A binder that settles on a helical surface faces a chemical problem: it must cover nonpolar side chains while leaving the neighboring acids and amides with partners or access to water. Here the surface belongs to a four helix bundle protein from Allomuricauda, and the binder is a nanobody. Every structure and verdict on binding is computed, and none has been checked by experiment.

Target sequence: MEKGFEQIISWKKSRELNKEVYVLTERALFSKDFALRDQMRRASISISSNIAEGYGRKTKKEFIYFLNVAQASCYEVKSQLYLALDINYLDKVEFEKVYGICDEISKTIYGLIKHLENKT

Starting nanobody: EVQLVESGGGVVQPGGSLRLSCAASGSTFIIDFSAWYRQAPGKQRELVALIFRSGRINSADSVKGRFTISRVNAKDTVYLQMNSLRPEDTALYYCYMFVRRGGKDAGYWGQGTLVTVSS

Structure prediction before any mutation:
């Protein structure tokens, strides 16, 4: 079976992030704040979805566009994790774990964009 | 230090409208995102709406189509336009802002503004 976007490092890590966000948002208080839970899940899924969508496009410019959308979604997840920490939906250990995964995805997406911009 | 001041709460009849505002004051900060939370007596507080720095918004299903969050960056102010108000919207409404400030990032809460919907 040929694999395209599944081999992209940021996509692989975003799959891990999706799993961790679903686990995190099922915790007692977090699961009852439906709007924040659903928004964080949606932002997390948007990361993996946009990486895959961009890979399927015809041009490098289109791929970069979707990677930038995925990058913006990383920032949304990061900022919502701060809110979740501030409102005591999660502790510092849980925050640092999931934030760290998201941060690595963001750095990996940035590197891919820069690689694509430099490619002739 | 950043301070948030809410205003615009009050008593209104069902079907009415109110506009809440939340102004941030302090020196040298960037608002990363803003949200409105509400808490009715005996209930867990819940997210009503949020707006990210990018301008992207989201709102709770219970208020979609009726409430709209917006902001004016030049005033460091976020608004919640509440239309078609119902008795179940009665709650204390809180503003939250996550702020980035030269390496000291923090969330801030207002003290709340009361909205009462009754005839």
């Amino acid at each position: 079976m040929e694999k395209g976007f599944e081999q992209i490092i940021s996509w692989k890590k975003s799959r891990e992030l999706n799993k961790e966000v679903y686990v995190l948002t099922e915790r007692a208080l977090f699961s009852k704040d439906f709007a924040l839970r659903d928004q964080m899940r949606r932002a997390s899924i948007s990361i993996s979805s946009n990486i895959a969508e961009g890979y399927g496009r015809k041009t490098k410019k289109e791929f970069i566009y979707f990677l930038n959308v995925a990058q913006a979604s990383c920032y949304e997840v990061k900022s919502q994790l701060y809110l979740a920490l501030d409102i005591n939906y999660l502790d510092k250990v849980e925050f640092e774990k999931v934030y760290g995964i998201c941060d690595e995805i963001s750095k990996t997406i940035y590197g891919l964009i820069k690689h694509l911009e430099n490619k002739t | 230090e950043v301070q948030l001041v809410e205003s615009g709460g009050g008593v209104v009849q069902p079907g009415g409208s109110l506009r809440l505002s939340c102004a941030a004051s302090g020196s040298t900060f960037i608002i990363d995102f803003s949200a409105w939370y509400r808490q009715a007596p005996g209930k867990q507080r819940e997210l009503v709406a949020l707006i990210f720095r990018s301008g992207r918004i989201n709102s709770a299903d219970s208020v979609k189509g009726r409430f709209t969050i917006s902001r004016v960056n030049a005033k460091d102010t976020v608004y919640l336009q509440m239309n078609s108000l119902r008795p179940e919207d009665t709650a204390l409404y809180y503003c939250y802002m996550f702020v980035r400030r030269g390496g000291k990032d923090a969330g801030y809460w207002g003290q709340g503004t009361l909205v009462t919907v009754s005839s």

Residues are numbered sequentially along each chain, without an antibody numbering scheme. At the start, nanobody Phe33, Tyr37, Tyr96 and Trp109 gather around target Leu83, while CDR2 meets target Gln39 and Glu76. Each mutant is built from, and compared with, the best design so far, called the incumbent. All substitutions are in the nanobody.

What happens with L50A, S54L and R100V together? Leu50 in CDR2 grazes target Gln39 and Gln80, while Ser54 and Arg100 have no lasting contact. Predicted binding is greatly reduced, and no reliable complex emerges. So few original contacts do little to explain the loss.

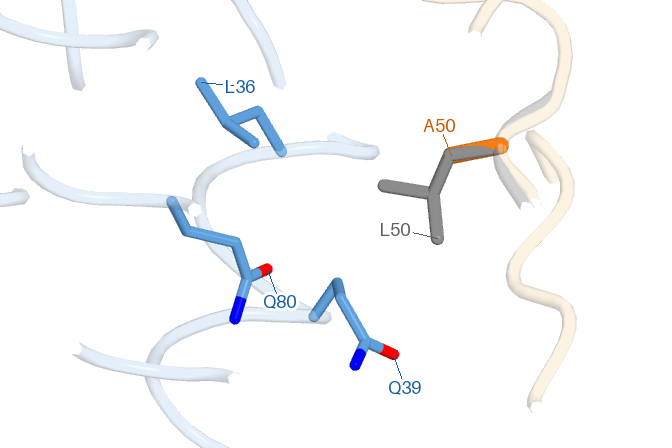
L50A is shown near target Leu36, Gln39 and Gln80, with the old side chain gray, the new one orange and target residues blue. Dashes in these pictures mark polar contacts in a single prediction; only those that persist from model to model count as bonds in the text.

How do L50R, Y96A and F98W fare? Besides marginal Leu50, they replace two CDR3 residues: Tyr96, which lies against target Leu83 and hydrogen-bonds to Asp86, and Phe98, which rests on target Tyr82. The mutant scores far below the incumbent, with no trustworthy placement. Alanine can supply neither of the tyrosine's interactions, but the other substitutions may also contribute.

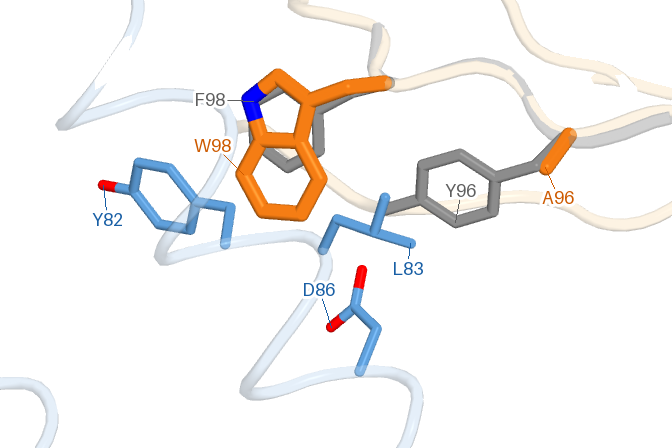
F98W and Y96A are shown with target Tyr82, Leu83 and Asp86.

What does R100F do alone? Arg100, in CDR3, has no steady partner on the target. Predicted binding is improved, and this mutant becomes the incumbent. Phe100 finds no steady partner either, so any benefit is presumably indirect, perhaps through loop shape or the removal of a charge.

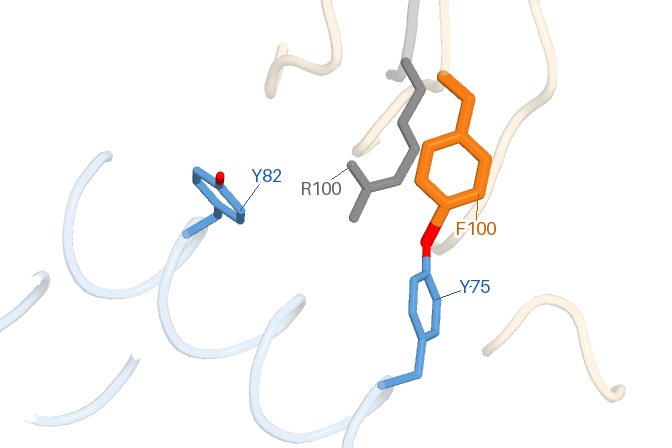
R100F is shown with target Tyr75 and Tyr82.

What follows from D32H with A106S? Asp32 in CDR1 hydrogen-bonds to target Ser79, whereas Ala106 in CDR3 makes no regular contact. The result is a large predicted loss, with no dependable binding position. Disturbing that hydrogen bond may matter, but the pair cannot be separated here.

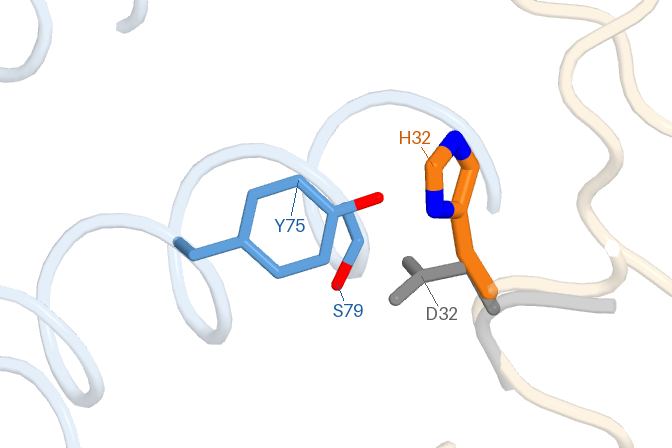
D32H appears beside target Tyr75 and Ser79.

How does the incumbent respond to F52T and F100I? Phe52 in CDR2 spreads across target Gln39, Glu76 and Gln80, and Phe100 has no stable contact. This mutant ranks much lower and cannot be placed with confidence. Threonine is probably too short to cover the same surface, though Ile100 may share the responsibility.

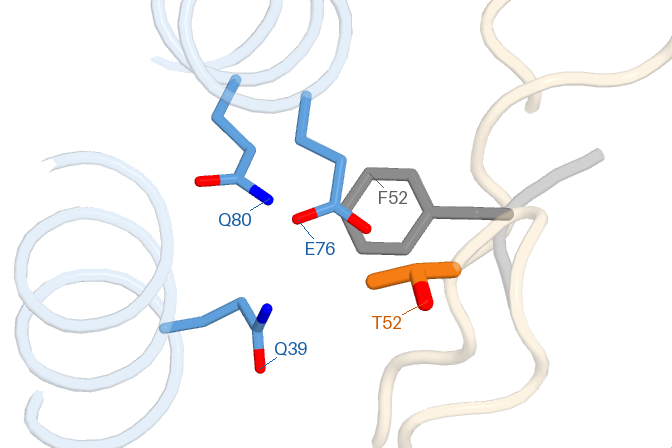
F52T is drawn with target Gln39, Glu76 and Gln80.

What about D32H by itself, again replacing the partner of target Ser79? It is predicted to diminish binding, although a complex still forms in the model. His32 leans on target Tyr75, and Phe98 gains contact with target Ser79. Nanobody Asn58 trades its hydrogen bond with target Gln39 for one with the Ala35 backbone. In this setting, the new contacts apparently do not repay those surrendered.

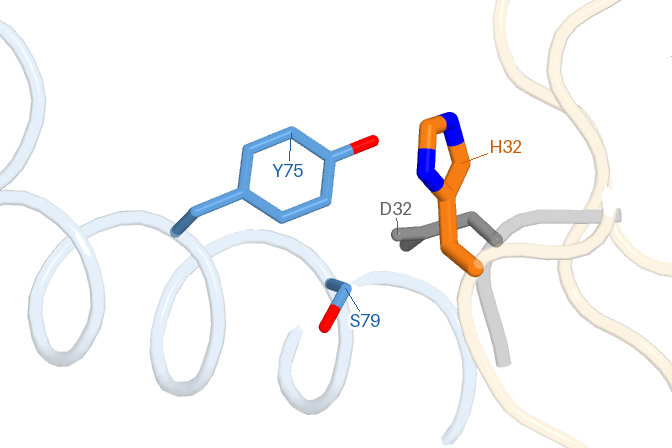
D32H is shown with target Tyr75 and Ser79.

Where do D32G, Y96F and F98M lead? The original residues engage target Ser79, Leu83 and Asp86, and Tyr82, respectively. Predicted binding falls steeply, leaving no credible complex. Phenylalanine keeps the ring at 96 but lacks the hydroxyl that can bond to target Asp86, one plausible cause among several.

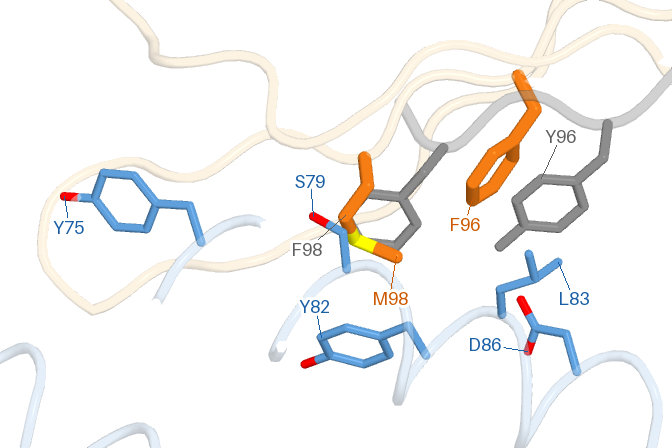
F98M and Y96F appear with target Tyr75, Ser79, Tyr82, Leu83 and Asp86.

What is the effect of D105E, which lengthens a CDR3 acid that has no consistent contact? The mutant scores below the incumbent. Yet Glu105 reaches target Tyr82, lying against it and forming a hydrogen bond, and nanobody Asn58 gains packing with target Gln39. These added contacts leave the loss unexplained.

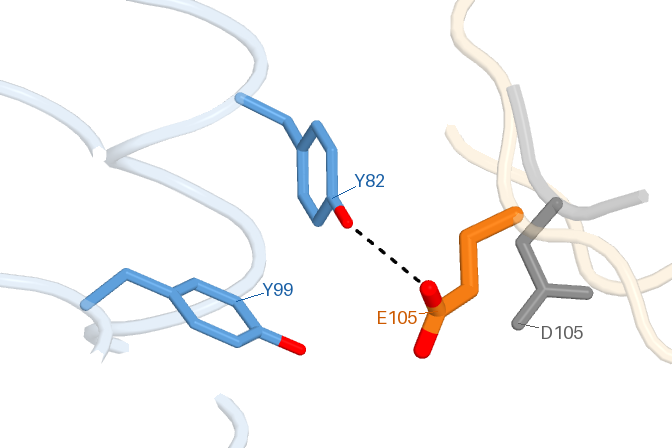
D105E is shown with target Tyr82 and Tyr99.

How do F52K, Y96H and F100A combine? Phe52 covers target Gln39, Glu76 and Gln80, Tyr96 engages target Leu83 and Asp86, and Phe100 has no fixed partner. The predicted loss is large, and the docking is uncertain. Lysine could in principle pair with target Glu76, but giving up two broad contacting rings may cost more.

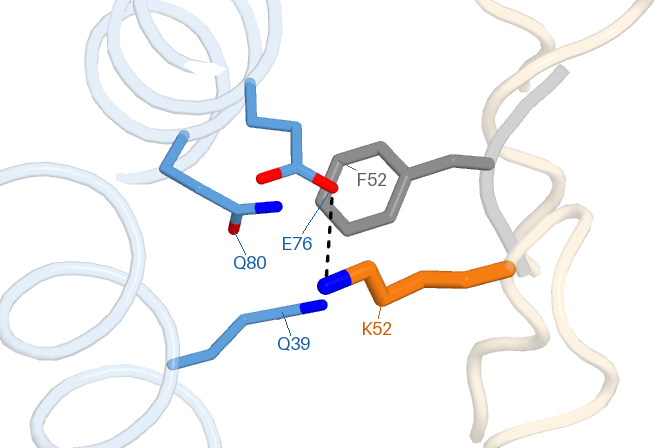
F52K is drawn beside target Gln39, Glu76 and Gln80.

What comes of R56A with Y96H? Arg56 in CDR2 forms a salt bridge with target Glu76, and Tyr96 bonds to target Asp86 beside Leu83. The mutant ranks far lower, without a reliable arrangement. Alanine has no charge and histidine has less reach than tyrosine, so both target acids may lose their partners.

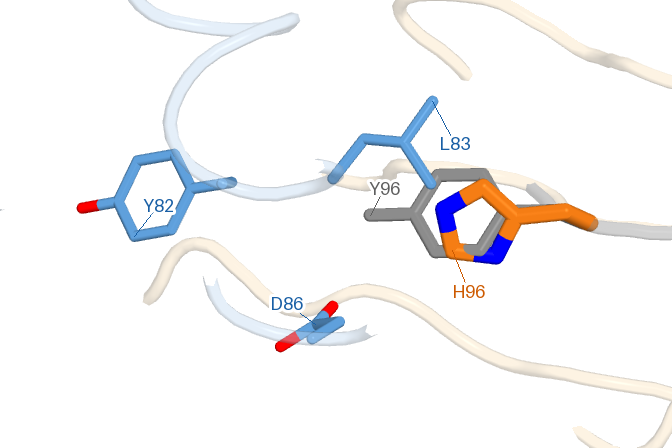
Y96H is shown with target Tyr82, Leu83 and Asp86.

What does Y96M alone do at the contact with target Leu83 and Asp86? Predicted binding is sharply reduced, and no convincing complex is found. This time the loss belongs to position 96. Methionine is hydrophobic but offers neither a rigid ring nor a hydrogen-bond donor, which suggests that nonpolar bulk is insufficient.

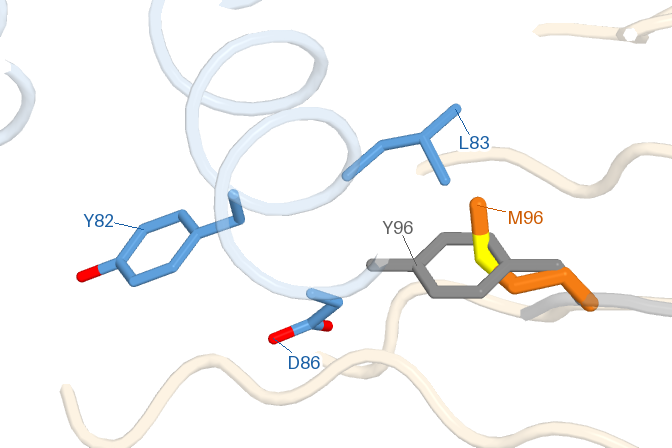
Y96M appears with target Tyr82, Leu83 and Asp86.

How about D32G with Y96W, replacing the hydrogen-bond partners of target Ser79 and Asp86? The mutant scores well below the incumbent, its placement unresolved. Tryptophan has both a ring and a donor, but their geometry may not suit this spot. Glycine at 32 could also loosen CDR1.

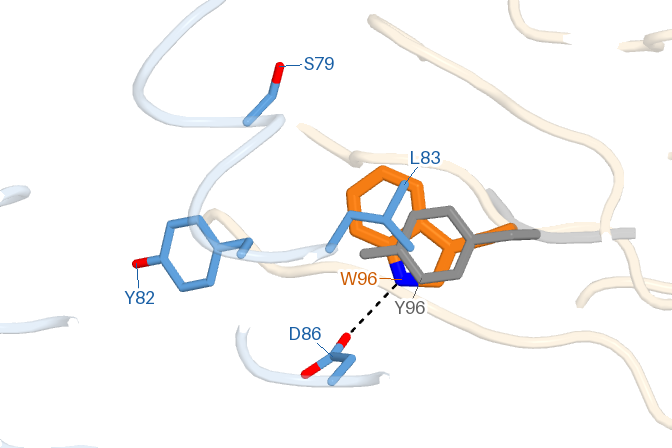
Y96W is drawn with target Ser79, Tyr82, Leu83 and Asp86.

What results from F52I, Y96G and G107N? Phe52 spans target Gln39, Glu76 and Gln80, Tyr96 meets target Leu83 and Asp86, and Gly107 only brushes that same acid. There is a heavy predicted loss, with no secure docking. Removing two interface rings is a likely cause, though no single substitution is isolated.

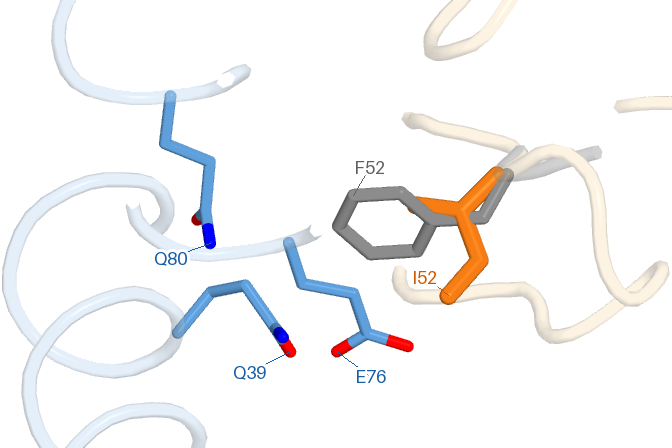
F52I is shown with target Gln39, Glu76 and Gln80.

How do L50Y, R56K and F100L perform? Leu50 skims target Gln39, Arg56 pairs with target Glu76, and Phe100 lacks a regular contact. They are predicted to diminish binding severely, and the model settles on no firm position. Lysine preserves the charge but not arginine's forked tip, and tyrosine may crowd the interface; both explanations are tentative.

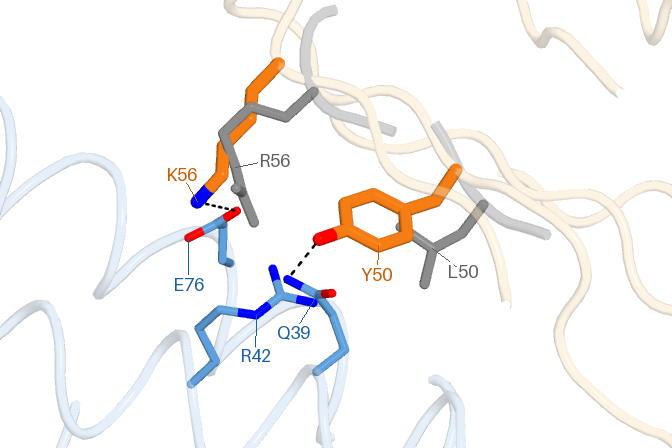
L50Y and R56K appear with target Gln39, Arg42 and Glu76.

What happens when D32H accompanies F98L? Asp32 bonds to target Ser79, and Phe98 rests on target Tyr82. Predicted binding is greatly improved, making this the new incumbent. His32 has no steady contact, but Leu98 nestles against both target Ser79 and Tyr82, and nanobody Asp105 now touches Tyr82 too. Since D32H alone ranks lower, F98L makes the difference when His32 is present, perhaps because the smaller leucine fits the helix more closely. F98L alone remains untested.

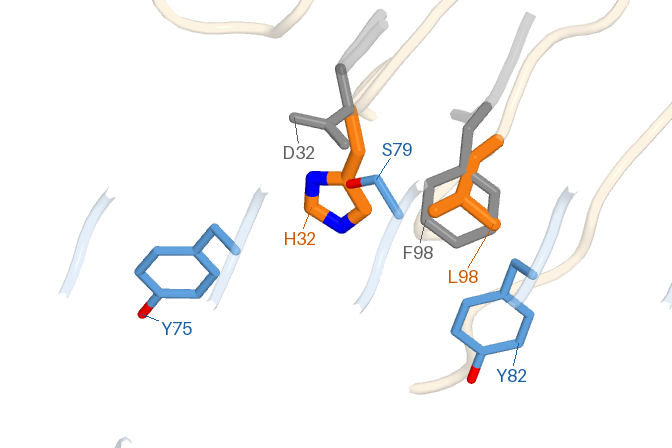
F98L and D32H are shown with target Tyr75, Ser79 and Tyr82.

What do F52R and N58Y bring to CDR2? Phe52 lies over target Gln39, Glu76 and Gln80, and Asn58 hydrogen-bonds to that same Gln39. The mutant ranks far below the incumbent and has no dependable orientation. Both substitutions change the shape presented to target Gln39, which may disrupt the local fit.

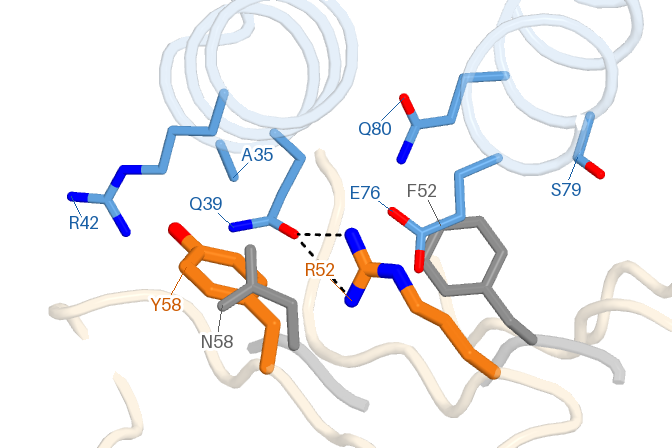
F52R and N58Y are drawn with target Ala35, Gln39, Arg42, Glu76, Ser79 and Gln80.

Where do L50N, D105S and G107S leave the design? Leu50 lightly contacts target Leu36, Gln39 and Gln80, Asp105 lies against target Tyr82, and Gly107 grazes target Asp86. Predicted binding is essentially unchanged, so the incumbent stays. Asn50 still brushes target Gln80, Ser105 keeps the Tyr82 contact, and Ser107 hydrogen-bonds to Asp86. Nanobody Phe33 gains contact with target Gln80, and Asn58 with target Gln39 and the Ala35 backbone. These positions seem tolerant, though opposing effects could be cancelling.

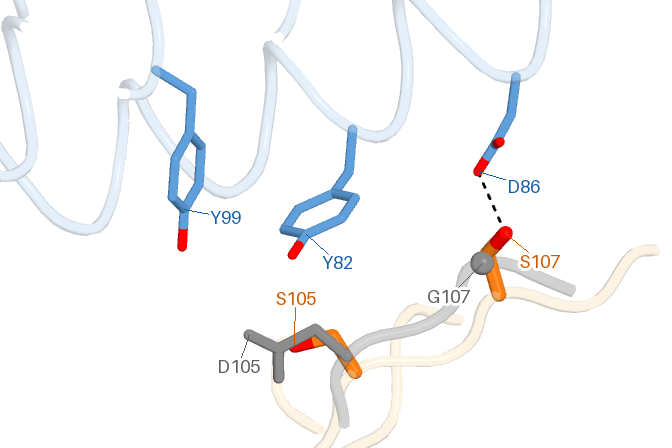
D105S and G107S appear with target Tyr82, Asp86 and Tyr99.

What is the effect of T28S, D105E and A106S? Of the original residues, only Asp105 has a steady contact, with target Tyr82. The outcome is a predicted gain, and all three are carried forward. Glu105 stays against target Tyr82, while neither serine finds a lasting partner, so contacts do not explain the gain. D105E and A106S each appeared in a lower-ranking mutant earlier, suggesting that context matters.

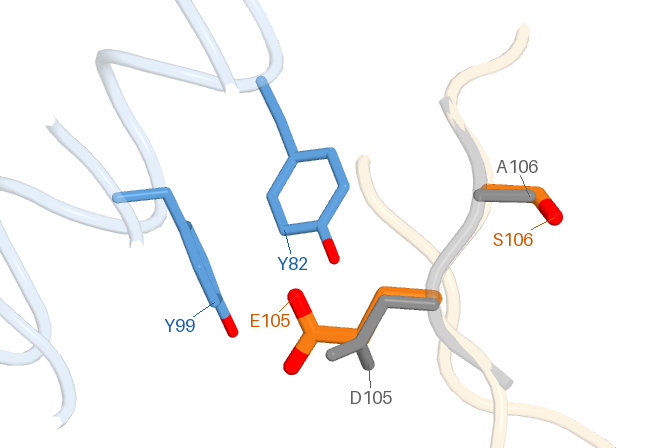
D105E and A106S are shown with target Tyr82 and Tyr99.

This mutant is the best overall, ranking far above the start with a confidently predicted interface. It carries T28S, D32H, F98L, R100F, D105E and A106S.

Final nanobody: EVQLVESGGGVVQPGGSLRLSCAASGSSFIIHFSAWYRQAPGKQRELVALIFRSGRINSADSVKGRFTISRVNAKDTVYLQMNSLRPEDTALYYCYMLVFRGGKESGYWGQGTLVTVSS

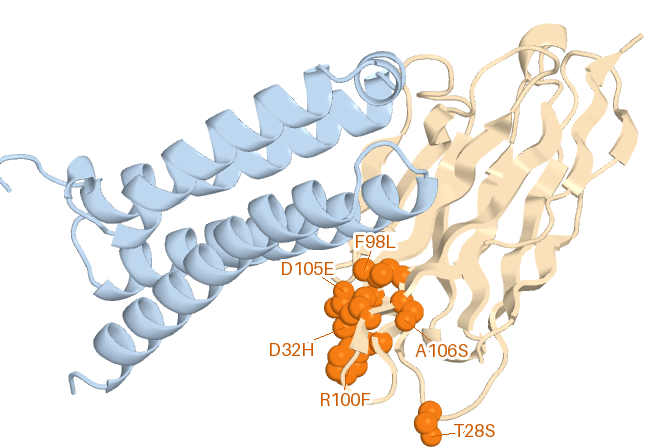
The final complex is shown with the target pale blue, the nanobody pale orange and the changed side chains as orange spheres.

For this target, the predictions favor aromatic cover over its Leu83 and Ile87, supplied by nanobody Phe33, Tyr37, Tyr96 and Trp109, with polar partners for the nearby acids. Tyr37 and the Leu47 backbone bond to target Asp33, although the framework goes unvaried here. Tyr96 bonds to target Asp86, and every mutant replacing it ranks far lower.

In CDR2, they favor a broad ring at 52 across target Gln39, Glu76 and Gln80, arginine at 56 for Glu76, and a small hydrogen-bonding residue at 58 for Gln39, though these positions change only in combinations. Against target Ser79 and Tyr82, they favor leucine at 98, accompanied by His32, while Phe100 seems to help indirectly. They argue against stripping the rings from 52 and 96, leaving the target's acids unpartnered, or assuming that an extra hydrogen bond must improve predicted binding.